# Substitutions in a minibinder for a Streptomyces helix-turn-helix regulator

Target, a Streptomyces helix-turn-helix transcriptional regulator (possibly one domain of it): MARIGLDDHEGICGVAAAISVIDGKWKTTLLWLLESGPHRPGELRRKVPRLSEKVLTQALREMEEDGIVHRETHDVVPLKTVYSLTEQGLALSRVLAPLSDWGHGHLDWLAEARRAAS

Starting binder, 68 residues: SGKAEVIEEMFRERLSPEAYREAVAYYRKVRAATDPEERNSYALQTIAVVAEEDDRLFFQMTLLLLPF

Predicted starting complex, target first:
Amino acid sequence: MARIGLDDHEGICGVAAAISVIDGKWKTTLLWLLESGPHRPGELRRKVPRLSEKVLTQALREMEEDGIVHRETHDVVPLKTVYSLTEQGLALSRVLAPLSDWGHGHLDWLAEARRAAS
Amino acid sequence: SGKAEVIEEMFRERLSPEAYREAVAYYRKVRAATDPEERNSYALQTIAVVAEEDDRLFFQMTLLLLPF
Repeated sequence: MARIGLDDHEGICGVAAAISVIDGKWKTTLLWLLESGPHRPGELRRKVPRLSEKVLTQALREMEEDGIVHRETHDVVPLKTVYSLTEQGLALSRVLAPLSDWGHGHLDWLAEARRAAS
Repeated sequence: SGKAEVIEEMFRERLSPEAYREAVAYYRKVRAATDPEERNSYALQTIAVVAEEDDRLFFQMTLLLLPF
């Protein structure tokens, strides 16, 4: 889903707006990791197998553009970059908990449907 | 549990045989782990295997396996 402008209810669906912020492949995982605190890019890559530097950098840039990630660069030698969640990013992370709960209930329903069909 | 059976069947239906075996192995470690950090590490391994092959399943597993 492409990113959209958030002009309040003027033809824009709030669910679509929220989903667009996390619609990149690794963005939900990064949101989850950053909920535990600030991370350097290397730390994120070490925690997520198979996440390339290019994919990570692009995802973090998009999340920064969307206001859910904050990028801080420390003017030290060598240059140190740290990513953290903004207040909006933390709020978004909390919204995912009830969605996860719904998903677990849906799996229970599917399990029952499979048993009834067999 | 019945949820575990559904998840493993989703892996079987959507993943190559090698990815299926790998994802199931990690997922079973998620279920067996008693240390939260160990569990989360196995969860990340599981979704990384899925990420290589099926974007829909990857998104589903991320929401189901990572405790928000």

The site is mostly helical. Target W26, T28, T29 and W32 meet the binder's third and fourth helices and its C-terminal tail, with target K25, P49 and R50 on nearby loops. A second patch, running from target L96 to A111, meets the binder's fourth helix, tail and first helix.

All structures and outcomes here are a structural model's predictions, and none has been verified by measurement. Each design is made from the baseline, the best binder so far, and compared with it.

## Design 1: A48→K and E52→D

Together, A48→K and E52→D are predicted to impair binding. In the baseline, binder A48 rests against target P49 and R50, and binder E52 also lies along that arginine. The model cannot place the new binder reliably. Lysine may crowd the loop or repel the arginine, and aspartate may be too short, but these effects are not separated.

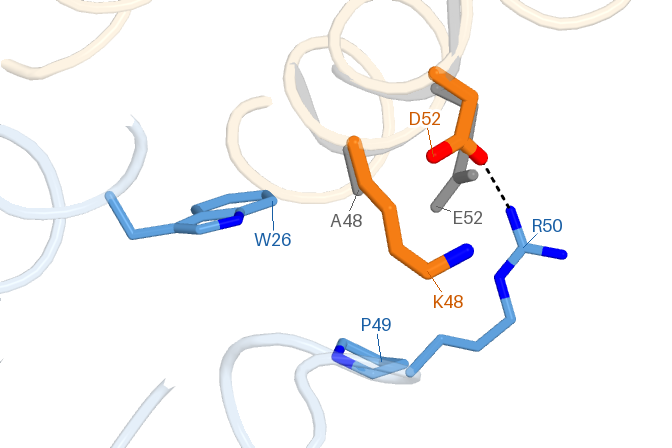
Binder A48→K and E52→D beside target W26, P49 and R50, with old side chains gray, new ones orange and target residues blue. Only one of the repeated predictions is pictured each time, with dashes for its possible hydrogen bonds; some don't hold up in repeat predictions, and the text doesn't count them.

## Design 2: A51→Q

A51→Q leaves computed binding about level. Binder A51 touches target W26 and forms a backbone hydrogen bond with target K25. Glutamine keeps the tryptophan contact and also hydrogen-bonds to the lysine, but that lysine's salt bridge with binder D55 disappears, possibly offsetting any gain. Alanine stays.

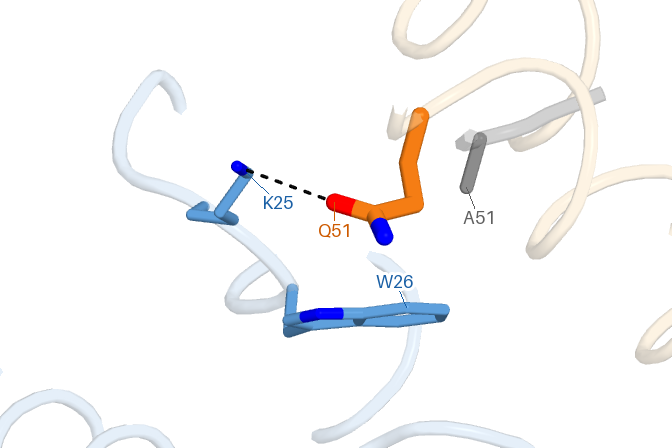
Binder A51→Q beside target K25 and W26.

## Design 3: N40→L and F58→Y

With N40→L and F58→Y, predicted binding hardly moves. Binder L40 meets target W32 as the asparagine did. In helix 4, tyrosine keeps the phenylalanine's contact with target W26 and adds hydrogen bonds to target T29 and the nearby backbone. However, binder D55 loses its salt bridge and binder L44 leaves target W32. Neither substitution is kept.

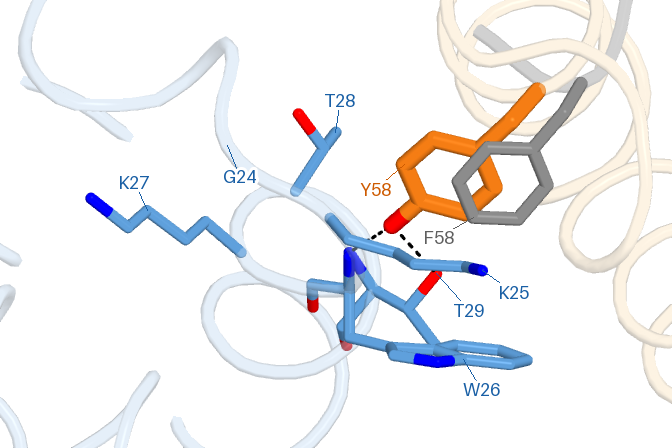
Binder F58→Y beside target residues G24 through T29.

## Design 4: K3→N and N40→L

Computed binding goes down with K3→N and N40→L, and the binder's placement becomes uncertain. Binder K3, in helix 1, hydrogen-bonds to target H104 and lies against target L107. Asparagine may be too short to do both, although the leucine beside target W32 could also be responsible.

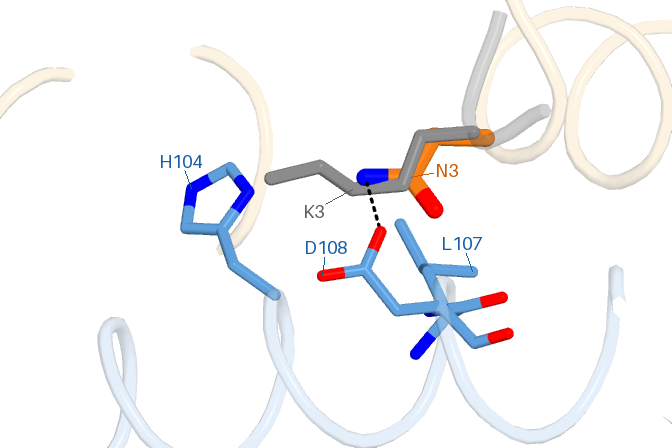
Binder K3→N beside target H104, L107 and D108.

## Design 5: L44→Q

L44→Q is predicted to diminish binding. Binder L44, in helix 3, sits against the ring of target W32, and with glutamine the model finds no dependable arrangement. A polar amide is probably a poor replacement for a hydrocarbon side chain on this aromatic surface.

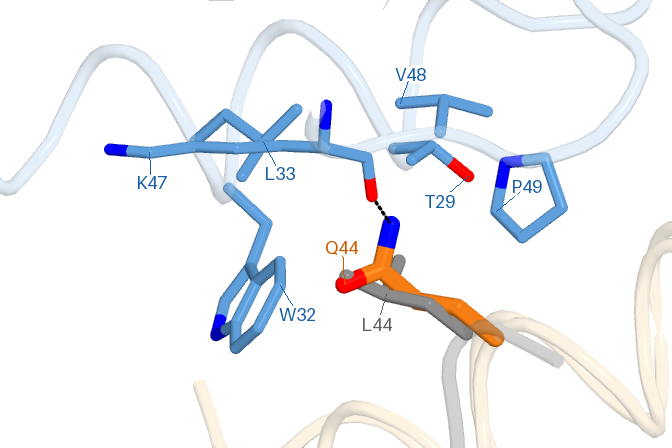
Binder L44→Q near target W32, L33, K47, V48 and P49.

## Design 6: V6→A and E52→R

The pairing of V6→A with E52→R is predicted to impair binding and yields no trustworthy complex. Binder V6 covers target L107, L110 and A111, which alanine would shield less well. Arginine at binder position 52 would bring positive charge up to target R50. Either could account for the loss.

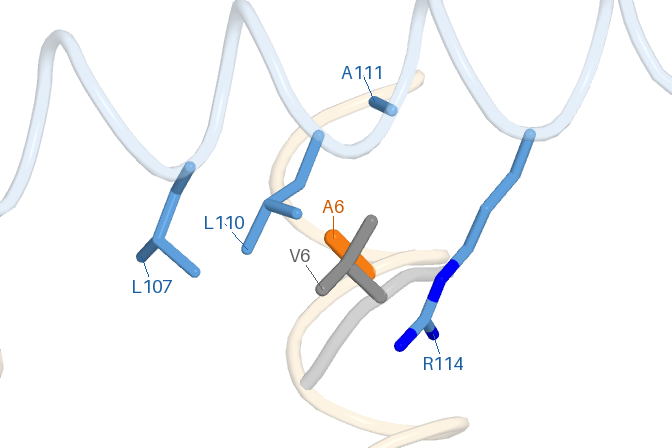
Binder V6→A near target L107, L110, A111 and R114.

## Design 7: K3→I and L64→Y

K3→I and L64→Y send computed binding down, again without a reliable structure. Isoleucine cannot reproduce the side-chain hydrogen bond from binder K3 to target H104. Binder L64 fits against target G103, H104 and L107, where tyrosine may be too bulky. The baseline is still the starting binder.

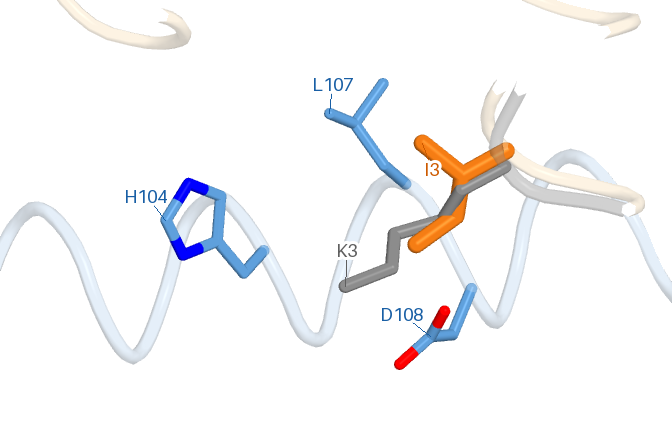
Binder K3→I beside target H104, L107 and D108.

## Design 8: F58→M

On its own, F58→M is predicted to boost binding greatly. Methionine touches target K25 and W26, just as phenylalanine did, but its surroundings shift. Binder S62's starting counterpart, T62, gains a hydrogen bond to target T29, binder F59 reaches target T28, and binder L44 moves from target W32 to K47. A slimmer side chain may let helix 4 settle more closely. This design becomes the baseline.

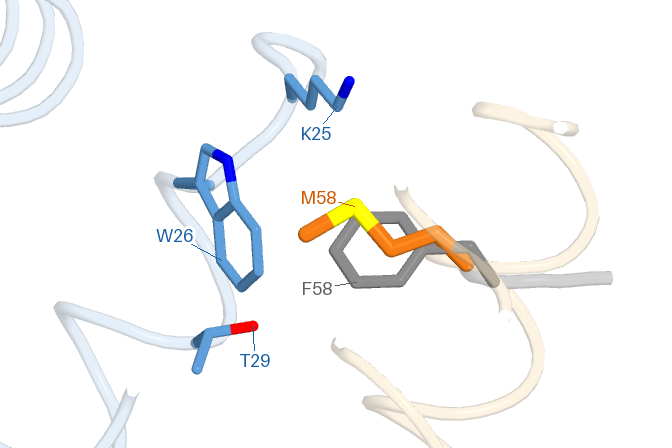
Binder F58→M beside target K25, W26 and T29.

## Design 9: K3→E and M58→H

K3→E with M58→H makes little difference to predicted binding. Binder E3 retains the contacts with target H104 and L107 and gains a backbone hydrogen bond with target D108, though the two acids sit close together. Histidine keeps the methionine's contacts and hydrogen-bonds to the backbone of target W26. Binder E5 gains a salt bridge with target R115 while binder D55 loses its own with target K25. The baseline stands.

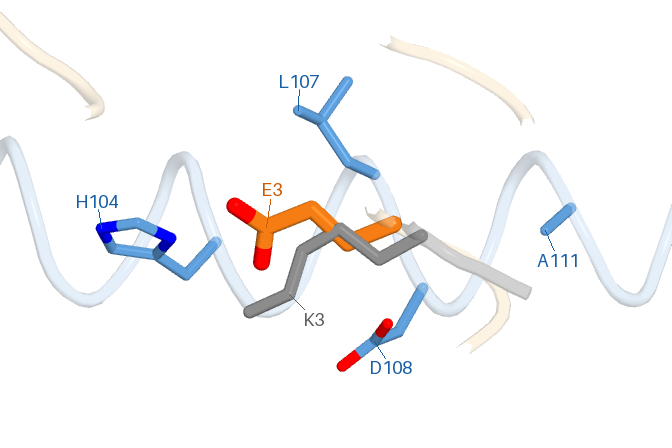
Binder K3→E near target H104, L107, D108 and A111.

## Design 10: N40→L

Made alone, N40→L is predicted to diminish binding. Both side chains touch target W32, and the only contact lost is between binder L44 and target K47, while others appear. The contacts do not explain the decline, and asparagine is retained.

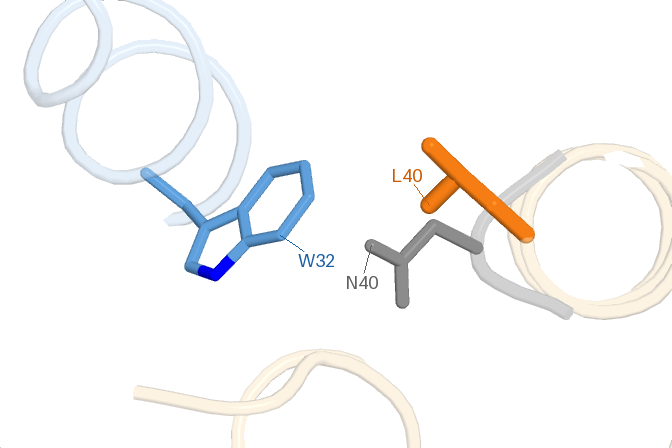
Binder N40→L beside target W32.

## Design 11: A48→G

Computed binding is essentially unchanged by A48→G. Binder A48 leans on target R50, whereas glycine only grazes that residue and target W26. Binder E52 forms a salt bridge with the arginine, perhaps making up for the missing methyl group. The substitution is not adopted.

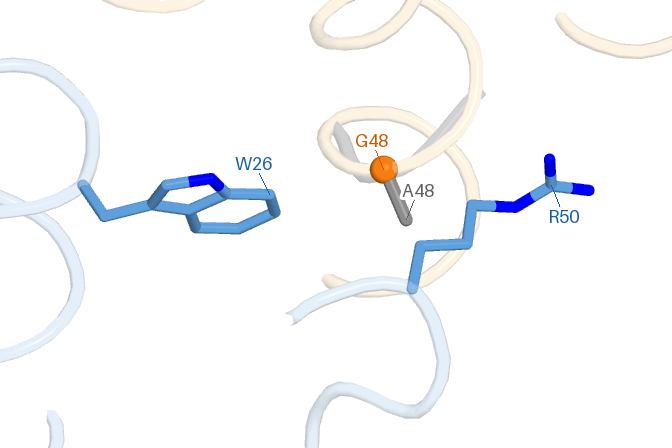
Binder A48→G near target W26 and R50.

## Design 12: K3→E and F68→R

K3→E and F68→R together are predicted to impair binding. Binder E3 behaves as in design 9. At the C-terminus, binder F68 nestles among target T28, W32, L96 and A97. Arginine keeps only the alanine contact and forms a salt bridge with target E35. Vacating this largely hydrophobic hollow is the likelier cost, though it is not tested alone.

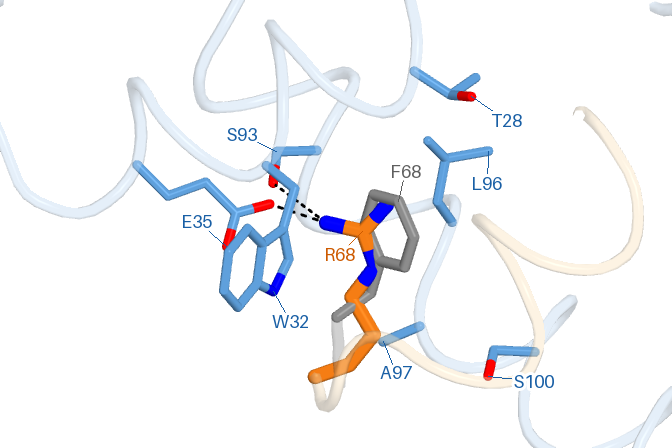
Binder F68→R among target T28, W32, E35, L96 and A97.

## Design 13: K3→E and Y26→L

Computed binding goes up with K3→E and Y26→L. Like the lysine, binder E3 hydrogen-bonds to target H104 and touches L107, and it also lies against the histidine, despite the nearby negative charge of target D108. Binder position 26, in helix 2, makes no lasting contact with the target as either residue, so any effect is presumably indirect. The contacts do not settle which substitution helps, and both enter the baseline.

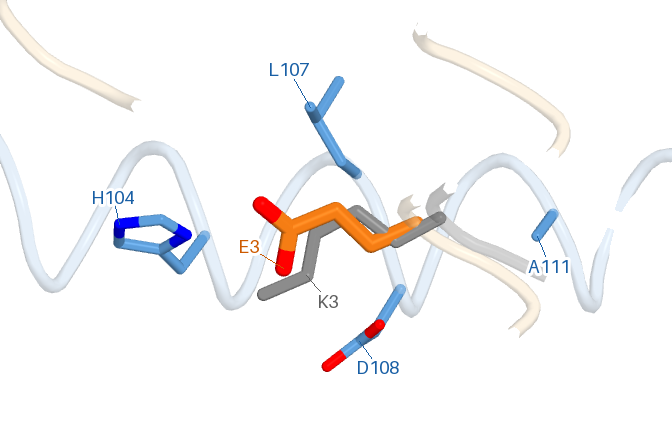
Binder K3→E near target H104, L107, D108 and A111.

## Design 14: F59→I and L63→G

F59→I and L63→G are predicted to diminish binding. Binder F59 spans target I22 and T28, while isoleucine reaches only target K25. Binder L63 touches target L96 and has a backbone hydrogen bond with target S100, but glycine merely brushes target S100 and H104. Both substitutions remove nonpolar surface, and glycine may also loosen helix 4.

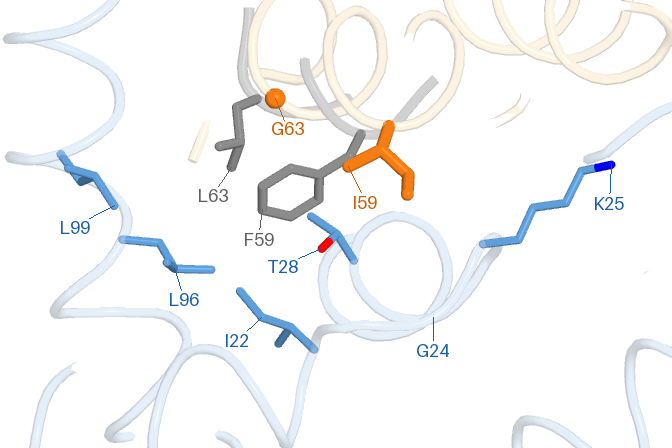
Binder F59→I and L63→G near target I22, K25, T28, L96 and L99.

## Design 15: T62→S and L63→I

T62→S and L63→I are predicted to improve binding. Binder S62 keeps the threonine's hydrogen bond to target T29 and its contact with T28. Binder I63 keeps the backbone hydrogen bond with target S100 and rests against that residue instead of target L96. Binder L44 regains target W32, binder F59 reaches target D23, and binder L66 returns to target T29. The pair may seat the helix better, and both are carried forward.

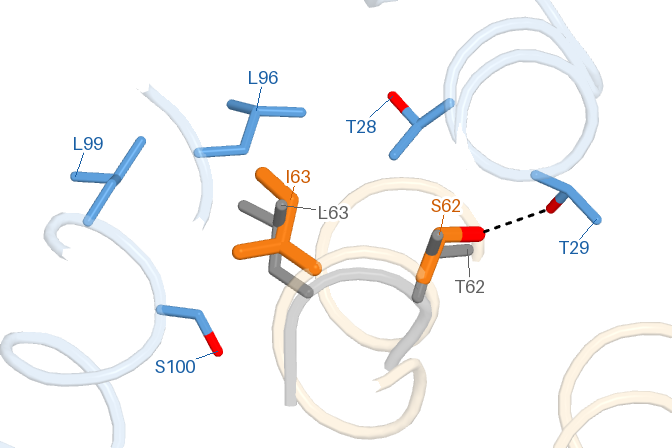
Binder T62→S and L63→I near target T28, T29, L96, L99 and S100.

## Design 16: E5→D and L66→M

With E5→D and L66→M, computed binding goes down. Binder E5 forms a salt bridge with target R115, which the shorter aspartate fails to maintain. Binder L66 touches target T29 and W32, but methionine keeps only the tryptophan, which also loses binder L44. Either substitution could be at fault.

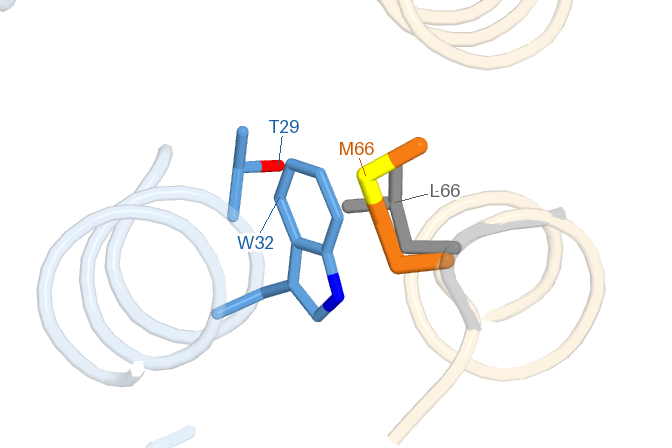
Binder L66→M beside target T29 and W32.

## Design 17: L44→G and I47→L

L44→G with I47→L is predicted to impair binding severely. Glycine gives up the contacts of binder L44 with target W32 and K47, while binder position 47 stays marginal as either residue. Binder F59 also slips off target D23 and T28, and binder S62 loses its hydrogen bond. Given design 5, losing L44 is the likelier cause, although this pair does not isolate it.

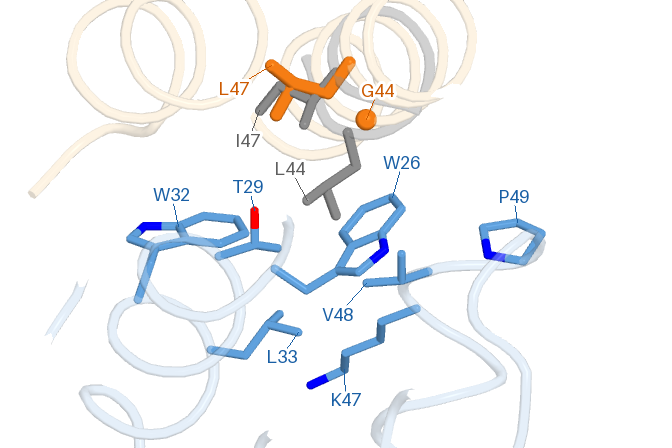
Binder L44→G and I47→L near target W26, T29, W32, K47 and P49.

## The resulting binder

Design 15 is the best overall, carrying K3→E, Y26→L, F58→M, T62→S and L63→I. Its predicted binding is far better than the starting binder's, and its interface is modelled with confidence.

Final sequence: SGEAEVIEEMFRERLSPEAYREAVALYRKVRAATDPEERNSYALQTIAVVAEEDDRLMFQMSILLLPF

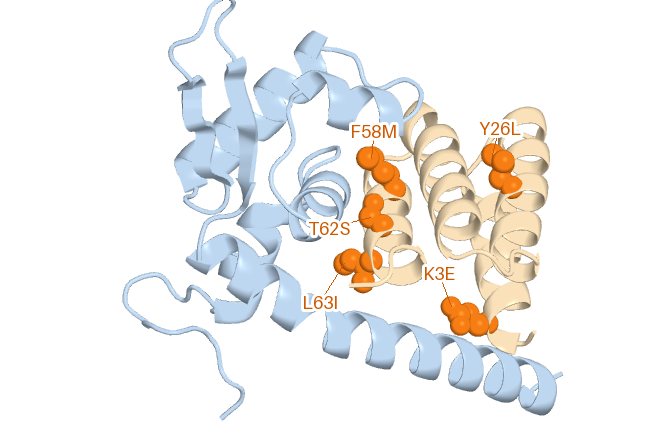
The whole final complex, with the target pale blue, the binder pale orange and side chains that differ from the start as orange spheres.

## What this target wants from a binder

The predictions favor nonpolar cover around target W32, supplied by binder L44, L66, P67 and F68. They also favor asparagine over leucine at binder position 40, for reasons the contacts leave unclear.

Along binder helix 4, methionine at 58, against target K25 and W26, gives the clearest predicted gain. Histidine holds level with it when paired with K3→E, so a side chain smaller than phenylalanine may be what matters. The best design has an aromatic ring at 59 over target I22 and T28, a small hydroxyl at 62 for target T29, and aliphatic residues at 63 and 64 against target S100 to L107. Binder V6 and I7 extend that hydrophobic cover.

At the edges, the predictions are consistent with a long polar side chain at binder position 3 for target H104, a small residue at 48, and acids at 5, 52 and 55 facing target R115, R50 and K25.

They argue against a polar residue at binder position 44 and, less firmly because the evidence comes from pairs, against glycine at 44 or 63, shortened acids at 5 or 52, and arginine at 52 or 68. Designs that add hydrogen bonds or salt bridges while giving up existing contacts often bring no predicted gain.